The target is 2-amino-4-hydroxy-6-hydroxymethyldihydropteridine pyrophosphokinase from Bacteroidota.

Target sequence: MEKRTQVHLLLGSNIGDRIANLARARTLIAERVGPLTAHSALYETEPWGVREQPLFLNQAVAAMTLLPPVELLRTLKAIEEEMGRMKTERWQARLIDIDILLYGNMVCAENGLQIPHPGLTERNFALIPLMEIAGERVHPILGKTIEELYLACRDPLEVWLFEEE
Starting minibinder, the first reference: GKLTKKQQEDAEDELNKIYNKAWFARMMAKKEMREQLKATSSSKDKRKILRKYAKDVRPIRKQKMKDLKELEKAVLKLMQ

In silico complex, binder last:
């Protein structure tokens, strides 16, 4: 029996049809990374410091994967590139961002790959959706649960539940 | 037109009040969520509590955006 590892990923989209982008990313992750075992609700995030930036939709997903960490990163980057970019008034934006938040209990800091994600503990837009599906999970460096990290987080950015109209 | 120094200071004070009001309301909602999480060990109930908090942030943000829009209108009127 091949050993699968549970990974937690953060999906984000702030351009185009954000809901469709998240859904397509989940489909590609299920096909290329491994079966999804959980996903959070969609959460909308207030832009930091610039009122004109589009709001992000964020969603956390959990998947069971046979891919080692470097191969996982490569696969996720390939998904981002396949989904493409869209021009805004000022610059091009990726339709989807996919970040590795956790890879089992692993700690890795090599060649542009950092696990757990270094920004996780300071960003409500990552902590809130992750807490929904993995709140009892212990951060392998800090020794605190995701719930504890969220409750201690002082990020001023607002995150709210997204509801489709 | 331009705002006088007094008018600019008044607008900045009002802007700060709007942000502080929203921040305080959000912190009170988070405090309530923290107490509810302490009272339960069920993951299912914790998900409900978290989602309720995230839903309750929506009206707080809506009021902030309304207040900001009203401030913008008032400032534009003074500049004309």
């Amino acid at each position: 029996m091949e050993k699968r590892t549970q990974v937690h990923l953060l999906l984000g989209s702030n351009i185009g049809d954000r809901i469709a982008n998240l859904a397509r990313a989940r489909t590609l992750i299920a096909e290329r990374v491994g079966p999804l075992t959980a996903h959070s609700a969609l959460y909308e995030t207030e832009p930091w410091g610039v009122r004109e930036q589009p709001l992000f939709l964020n969603q956390a997903v959990a998947a069971m994967t046979l891919l080692p960490p470097v191969e996982l990163l490569r696969t996720l980057k390939a998904i981002e590139e396949e989904m493409g970019r869209m021009k805004t008034e000022r610059w091009q934006a990726r339709l989807i961002d996919i970040d590795i938040l956790l890879y089992g209990n692993m700690v890795c800091a090599e060649n542009g790959l950092q696990i757990p994600h270094p920004g996780l503990t300071e960003r409500n837009f990552a902590l809130i959706p992750l807490m929904e599906i993995a709140g009892e999970r212990v951060h392998p460096i800090l020794g605190k649960t995701i719930e504890e990290l969220y409750l201690a987080c002082r990020d001023p950015l607002e995150v709210w539940l997204f509801e489709e109209e | 037109g331009k705002l006088t120094k007094k008018q600019q200071e008044d607008a900045e004070d009002e802007l700060n009040k709007i942000y502080n009001k929203a921040w305080f309301a959000r912190m009170m909602a988070k405090k309530e969520m923290r107490e509810q999480l302490k009272a339960t060990s069920s993951s299912k109930d914790k998900r409900k509590i978290l989602r309720k908090y995230a839903k309750d942030v929506r009206p707080i943000r809506k009021q902030k955006m309304k207040d900001l829009k009203e401030l913008e209108k008032a400032v534009l009127k003074l500049m004309q």

All statements about binding in this document are inferences from computation, not experimental observations.

**Candidate 1: R47H and R51I**

Both replacements are on the binder's second helix. In the reference, R47 rests against target E132, and R51 forms a salt bridge with the same residue. The predicted effect is strongly negative, and the reference stays as it is. The model does not settle on a placement for H47 or I51, so no new contacts can be described. A likely reason is weaker charge pairing with acidic E132, though the pair does not show which replacement matters more.

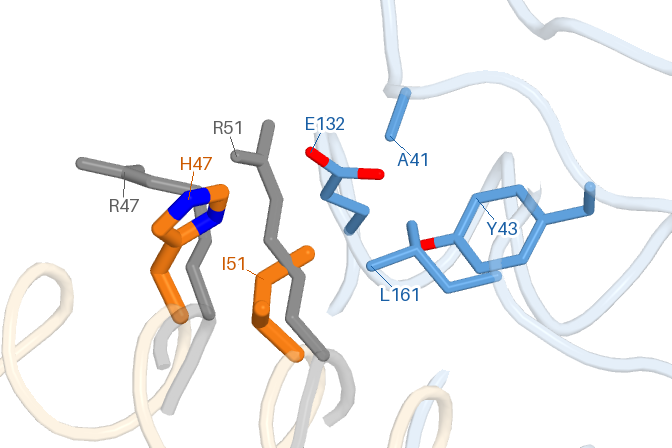
Close-up of R47H and R51I, with the old side chains in gray, the new ones in orange, and target residues including E132, Y43 and L161 in blue. Dashes in these pictures mark polar contacts in a single prediction; only those that persist from model to model count as bonds in the text.

**Candidate 2: R47N and L50V**

R47 is replaced again, this time along with L50, one helical turn from it on the side facing the target. L50 fills a patch made by target I128, M131 and E132. The candidate underperforms the reference in silico by a clear margin, and is not carried forward. Its modelled position is too uncertain to assign contacts to N47 or V50. Both new side chains are smaller, and N47 is uncharged, so lost contact area and lost charge are both plausible causes.

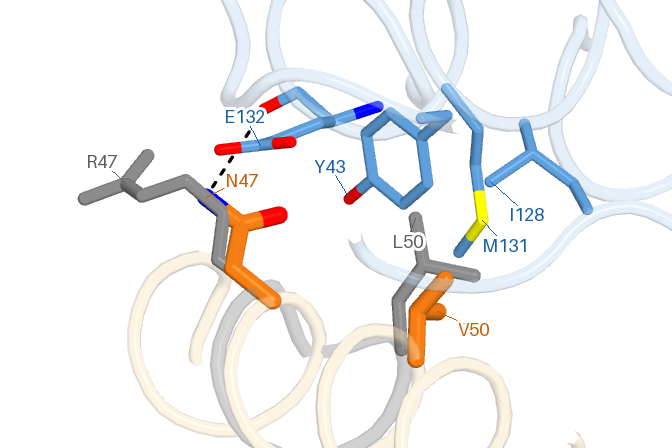
Close-up of R47N and L50V beside target I128, M131 and E132.

**Candidate 3: R26W and K30E**

These positions lie on the binder's first helix. The R26 side chain hydrogen-bonds to the backbone of target P156 and rests against E158. The K30 side chain hydrogen-bonds to the backbone of target Y150 and C153, and lies against Y150 and L151. The double replacement is computed to be highly unfavorable, so the reference is retained. Neither W26 nor E30 has a reliable modelled contact. Two positive charges are gone and a negative one is added near acidic E158, which probably hurts, but the two effects cannot be separated.

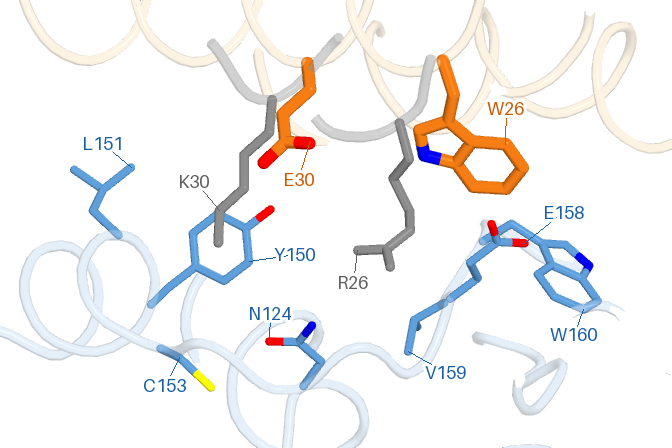
Close-up of R26W and K30E, with target Y150, L151, C153 and E158 among the residues drawn.

**Candidate 4: K46I**

K46, on the second helix, forms a salt bridge with target E147 and also rests against it. Here it becomes isoleucine, with nothing else altered. The modelled interface deteriorates severely, and K46 stays in the reference. No trustworthy contact can be read for I46. As this is a single replacement, the loss belongs to this position: isoleucine cannot answer the charge of E147, which is the likeliest explanation.

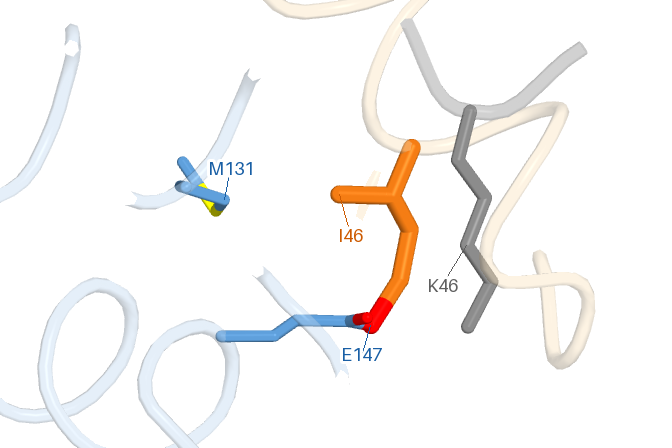
Close-up of K46I beside target M131 and E147.

**Candidate 5: K30M, R34I and R61L**

Three basic residues become hydrophobic. K30 has the backbone hydrogen bonds and the Y150 and L151 contacts already described. R34, one turn further along the first helix, hydrogen-bonds through its side chain to the backbone of target L151 and touches that residue. R61, on the second helix, lies against target W160. The predicted effect is negative and large, leaving the reference unchanged. The model gives no dependable position for the new side chains. Methionine and isoleucine cannot make the hydrogen bonds of K30 and R34, a probable part of the cost, but no single replacement can be blamed.

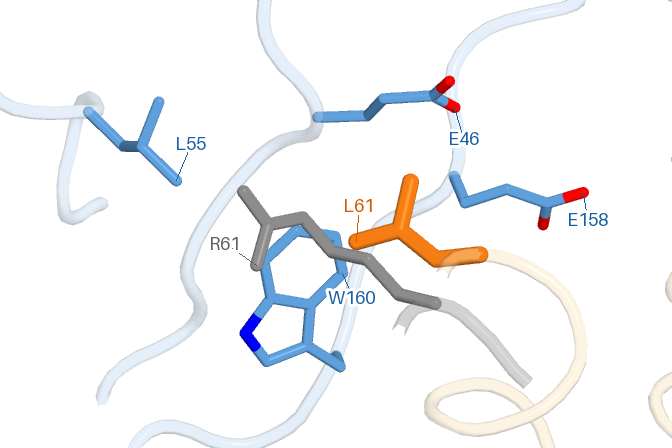
Close-up of R61L, with target W160, E158 and E46 among the residues drawn.

**Candidate 6: R58L, R61G and K64P**

All three replacements fall in the later part of the second helix. R58 forms a salt bridge with target E163 and lies against W160; R61 also meets W160; K64 forms a salt bridge with target E158. Together the replacements are computed to be very unfavorable, and none is kept. Contacts for L58, G61 and P64 remain undefined. Three positive charges disappear near acidic target residues, and glycine and proline both tend to destabilize helices, so several causes may overlap.

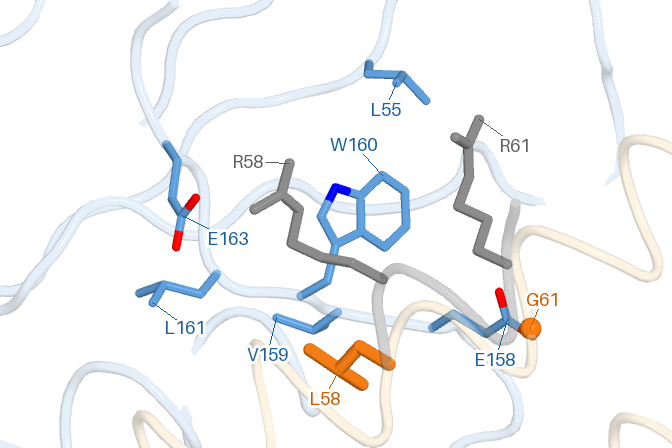
Close-up of R58L and R61G, laid onto the earlier design's pose, near target W160, E158 and E163.

**Candidate 7: R58M**

This candidate tests position 58 alone, replacing the arginine that pairs with target E163 and covers W160. It falls far below the reference in silico, so R58 remains for now. M58 has no well-defined modelled contacts. Methionine could still cover W160 but cannot pair with E163, which suggests that, in this version of the binder, the charge matters.

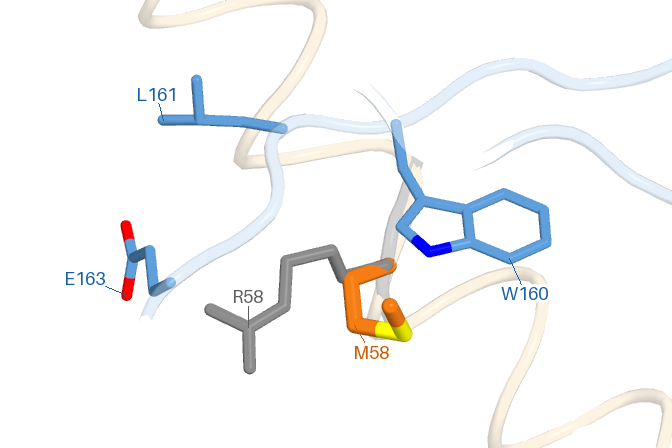
Close-up of R58M beside target W160, L161 and E163.

**Candidate 8: K55R**

K55, on the second helix, forms a salt bridge with target E163. The replacement keeps the positive charge but brings a larger side chain. The modelled interface improves, and R55 enters the reference. R55 keeps the salt bridge with E163 and adds contact with target L161, while binder R47 gains a salt bridge with target E132. The extra reach of arginine plausibly accounts for the added contact at L161; the contacts do not explain the change at R47.

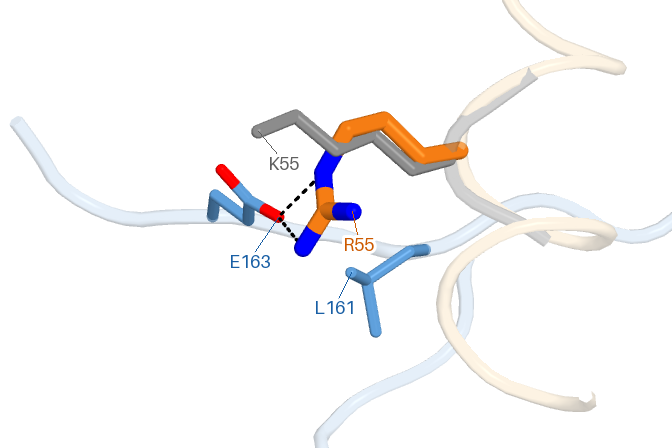
Close-up of K55R beside target L161 and E163.

**Candidate 9: K30W**

With R55 in place, K30 is replaced alone. It still hydrogen-bonds to the backbone of target Y150 and C153 and touches Y150 and L151. The predicted effect of tryptophan is strongly negative, and K30 is kept. The modelled placement of W30 is not firm enough to list contacts. An aromatic ring might suit Y150, but it does not replace lysine's charged, flexible end, and that is the probable problem.

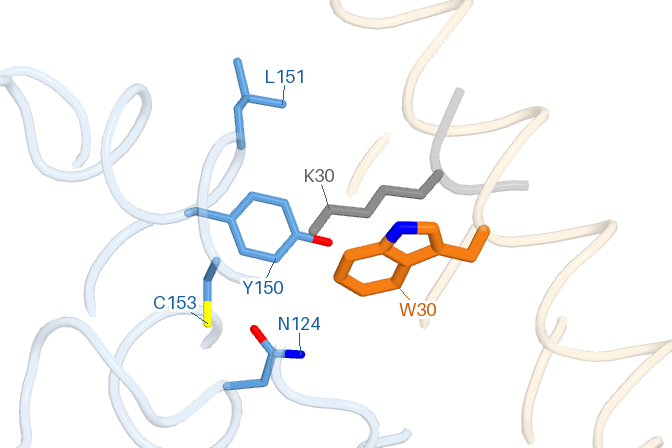
Close-up of K30W near target Y150, L151 and C153.

**Candidate 10: R34L, A54V and R58Y**

R34 holds the backbone of target L151. A54, midway along the second helix, touches target Y43, W160 and L161, and its own backbone hydrogen-bonds to the backbone of L161. R58 now lies against W160 without its earlier salt bridge to E163. The trio underperforms heavily in silico, and the reference does not move. None of the new side chains has a settled contact. Loss of the R34 hydrogen bond and crowding at the small A54 site are both possible reasons, but the trio cannot rank them.

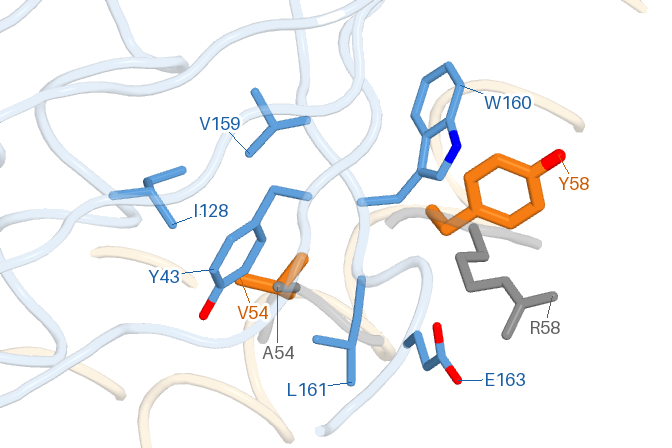
Close-up of A54V and R58Y, with target Y43, W160, L161 and E163 among the residues drawn.

**Candidate 11: R51L and R61H**

In the current reference, R51 forms a salt bridge with target E132 and touches L161. R61 pairs with target E46 and rests against E158 and W160. Replacing both is computed to be favorable, and L51 and H61 join the reference. L51 keeps the L161 contact without the salt bridge; H61 stays against E46 and W160. A54 loses its contact with W160. A nonpolar side chain suits L161, and R47 can still pair with E132, which may be why the lost charge is tolerated. The gain belongs to the pair, not to either residue alone.

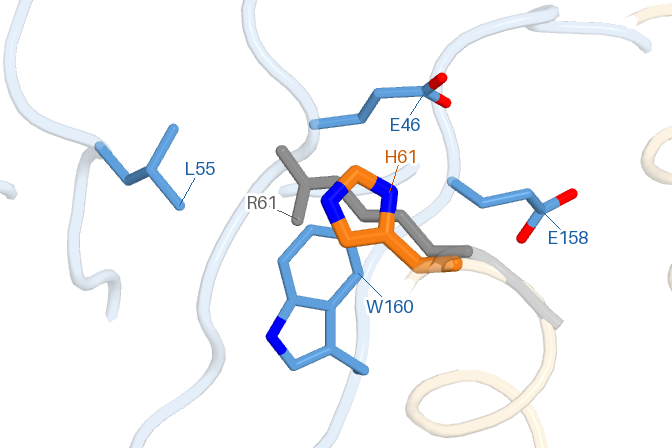
Close-up of R61H, with target E46, E158 and W160 among the residues drawn.

**Candidate 12: M33W, R55N and K64H**

M33, on the first helix, lies against target Y150. R55 pairs with target E163 and touches L161, and K64 forms a salt bridge with target E46. The combined replacement is predicted to be much worse than the reference, which therefore stands. W33, N55 and H64 cannot be assigned contacts with confidence. Asparagine cannot supply the charge that R55 offers E163, a likely contributor, while the share of the other two remains open.

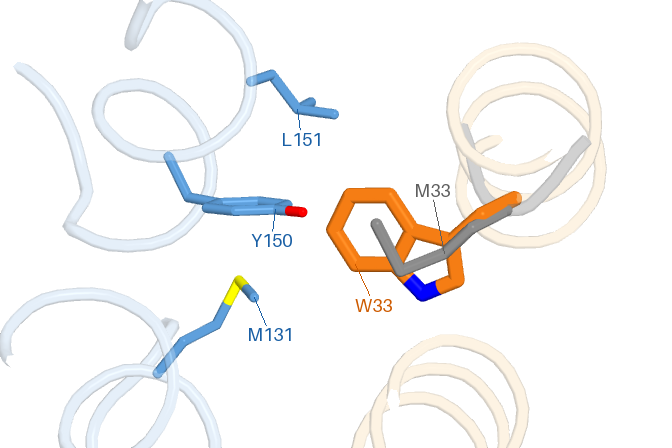
Close-up of M33W beside target M131, Y150 and L151.

**Candidate 13: L50Y, Y53H and R58E**

L50 fills the patch of target I128, M131 and E132. Y53 hydrogen-bonds to target E158. R58 touches W160 and forms a salt bridge with target E165. The trio outperforms the reference in silico, and all three replacements are carried forward. Y50 gives up I128 but keeps M131 and E132, and adds contact and a hydrogen bond with E147. H53 now hydrogen-bonds to target Y150 and rests against it, while E58 keeps only W160. Some neighboring contacts fade, including those of L37 with M131 and L151. Tyrosine's mix of ring and hydroxyl fits a site that is part greasy, part acidic, though the credit is shared.

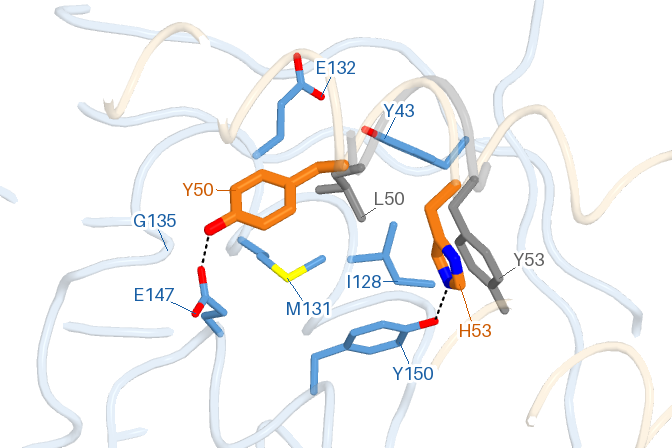
Close-up of L50Y and Y53H, with target M131, E132, E147 and Y150 among the residues drawn.

**Candidate 14: K30F**

K30 is replaced alone once more, its contacts with target Y150, L151 and C153 unchanged. The predicted effect of phenylalanine is negative by a wide margin, so K30 stays. This time contacts are visible: F30 touches E147, Y150 and L151, but the binder shifts. R26 leaves P156 and E158 for Y150, and M33 loses Y150. F30 gains surface contact yet cannot form K30's backbone hydrogen bonds, which probably outweighs the gain.

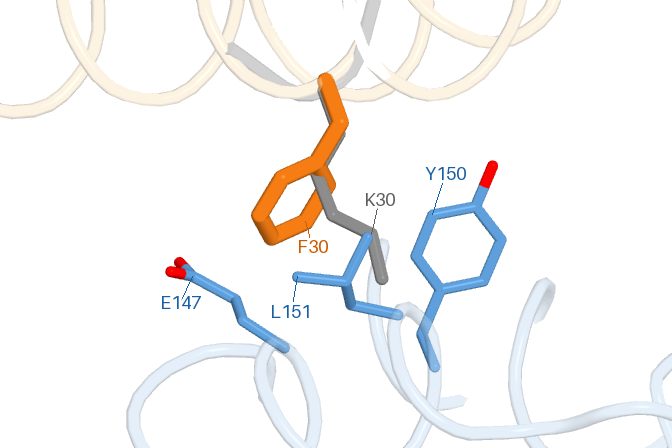
Close-up of K30F, with the old binder laid onto the new pose, beside target E147, Y150 and L151.

**Candidate 15: E58L**

E58 touches target W160 and makes no other listed contact. Leucine takes its place as the only replacement. The computed difference is negligible, and E58 is retained. L58 touches W160 just as E58 does, so the unchanged contact fits the unchanged result.

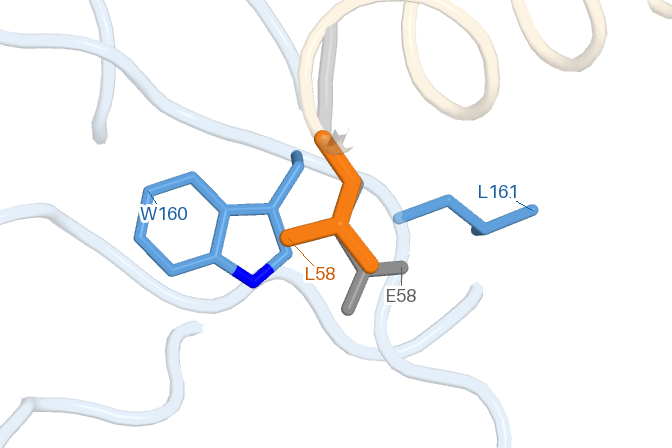
Close-up of E58L beside target W160 and L161.

**Candidate 16: R47P, Y50L and A54L**

R47 pairs with target E132 and hydrogen-bonds through its side chain to the backbone of H39. Y50 touches M131, E132 and E147, with a hydrogen bond to E147. A54 meets Y43 and L161 and keeps its backbone hydrogen bond to L161. The modelled interface deteriorates badly, and the reference is kept. P47 has no lasting contact with the target, L50 loses E147, and L54 still touches Y43 and L161 but without the backbone hydrogen bond. Proline within a helix, together with the lost polar contacts, is a reasonable explanation, but the shares are unknown.

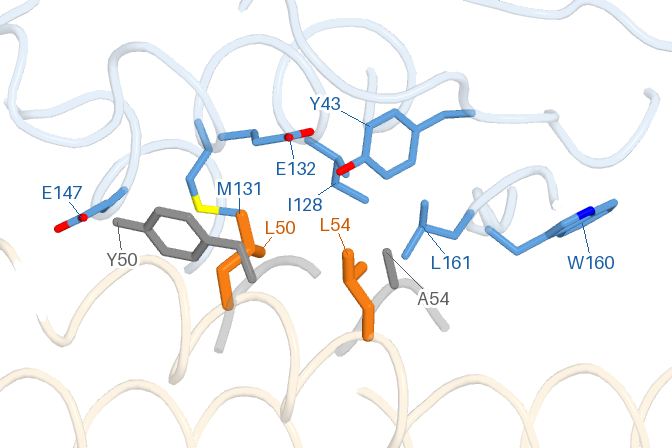
Close-up of Y50L and A54L, with target Y43, M131, E132, E147 and L161 among the residues drawn.

**The final reference**

The best design overall is the reference set by candidate 13. It differs from the start by L50Y, R51L, Y53H, K55R, R58E and R61H, and is predicted to be far better than the starting design.

Final sequence: GKLTKKQQEDAEDELNKIYNKAWFARMMAKKEMREQLKATSSSKDKRKIYLKHARDVEPIHKQKMKDLKELEKAVLKLMQ

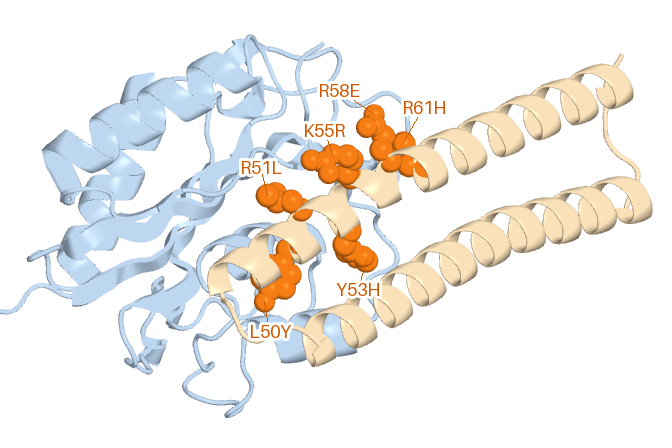
The whole final complex, with the target in pale blue, the binder in pale orange, and the side chains that differ from the start as orange spheres.

**What this target wants from a binder**

On the first helix, the predictions favor lysine at 30, where tryptophan and phenylalanine each fail alone: the site calls for a side chain that hydrogen-bonds to the backbone of target Y150 and C153, not just one that covers the surface. R26 and R34 make similar backbone contacts and are best kept, though they were only replaced in combinations.

On the second helix, positive charge is favored where the target is acidic. K46 facing E147 has the clearest support, from a single replacement. R55 facing E163 is backed by the gain over lysine. R47 facing E132 is lost only in unfavorable combinations, so its case is suggestive.

Charge is not needed everywhere. L51 beside L161 and H61 beside W160 are favored as a pair, and Y50, spanning M131 and E147, belongs to a favorable trio. Position 58 depends on context: arginine matters early, yet glutamate and leucine are equivalent later, when only W160 is touched. A54 is best left small, with some doubt, because its larger replacements were never tested alone. The predictions advise against trading hydrogen-bonding or paired basic residues for greasy ones, and give no support to proline or glycine within the second helix.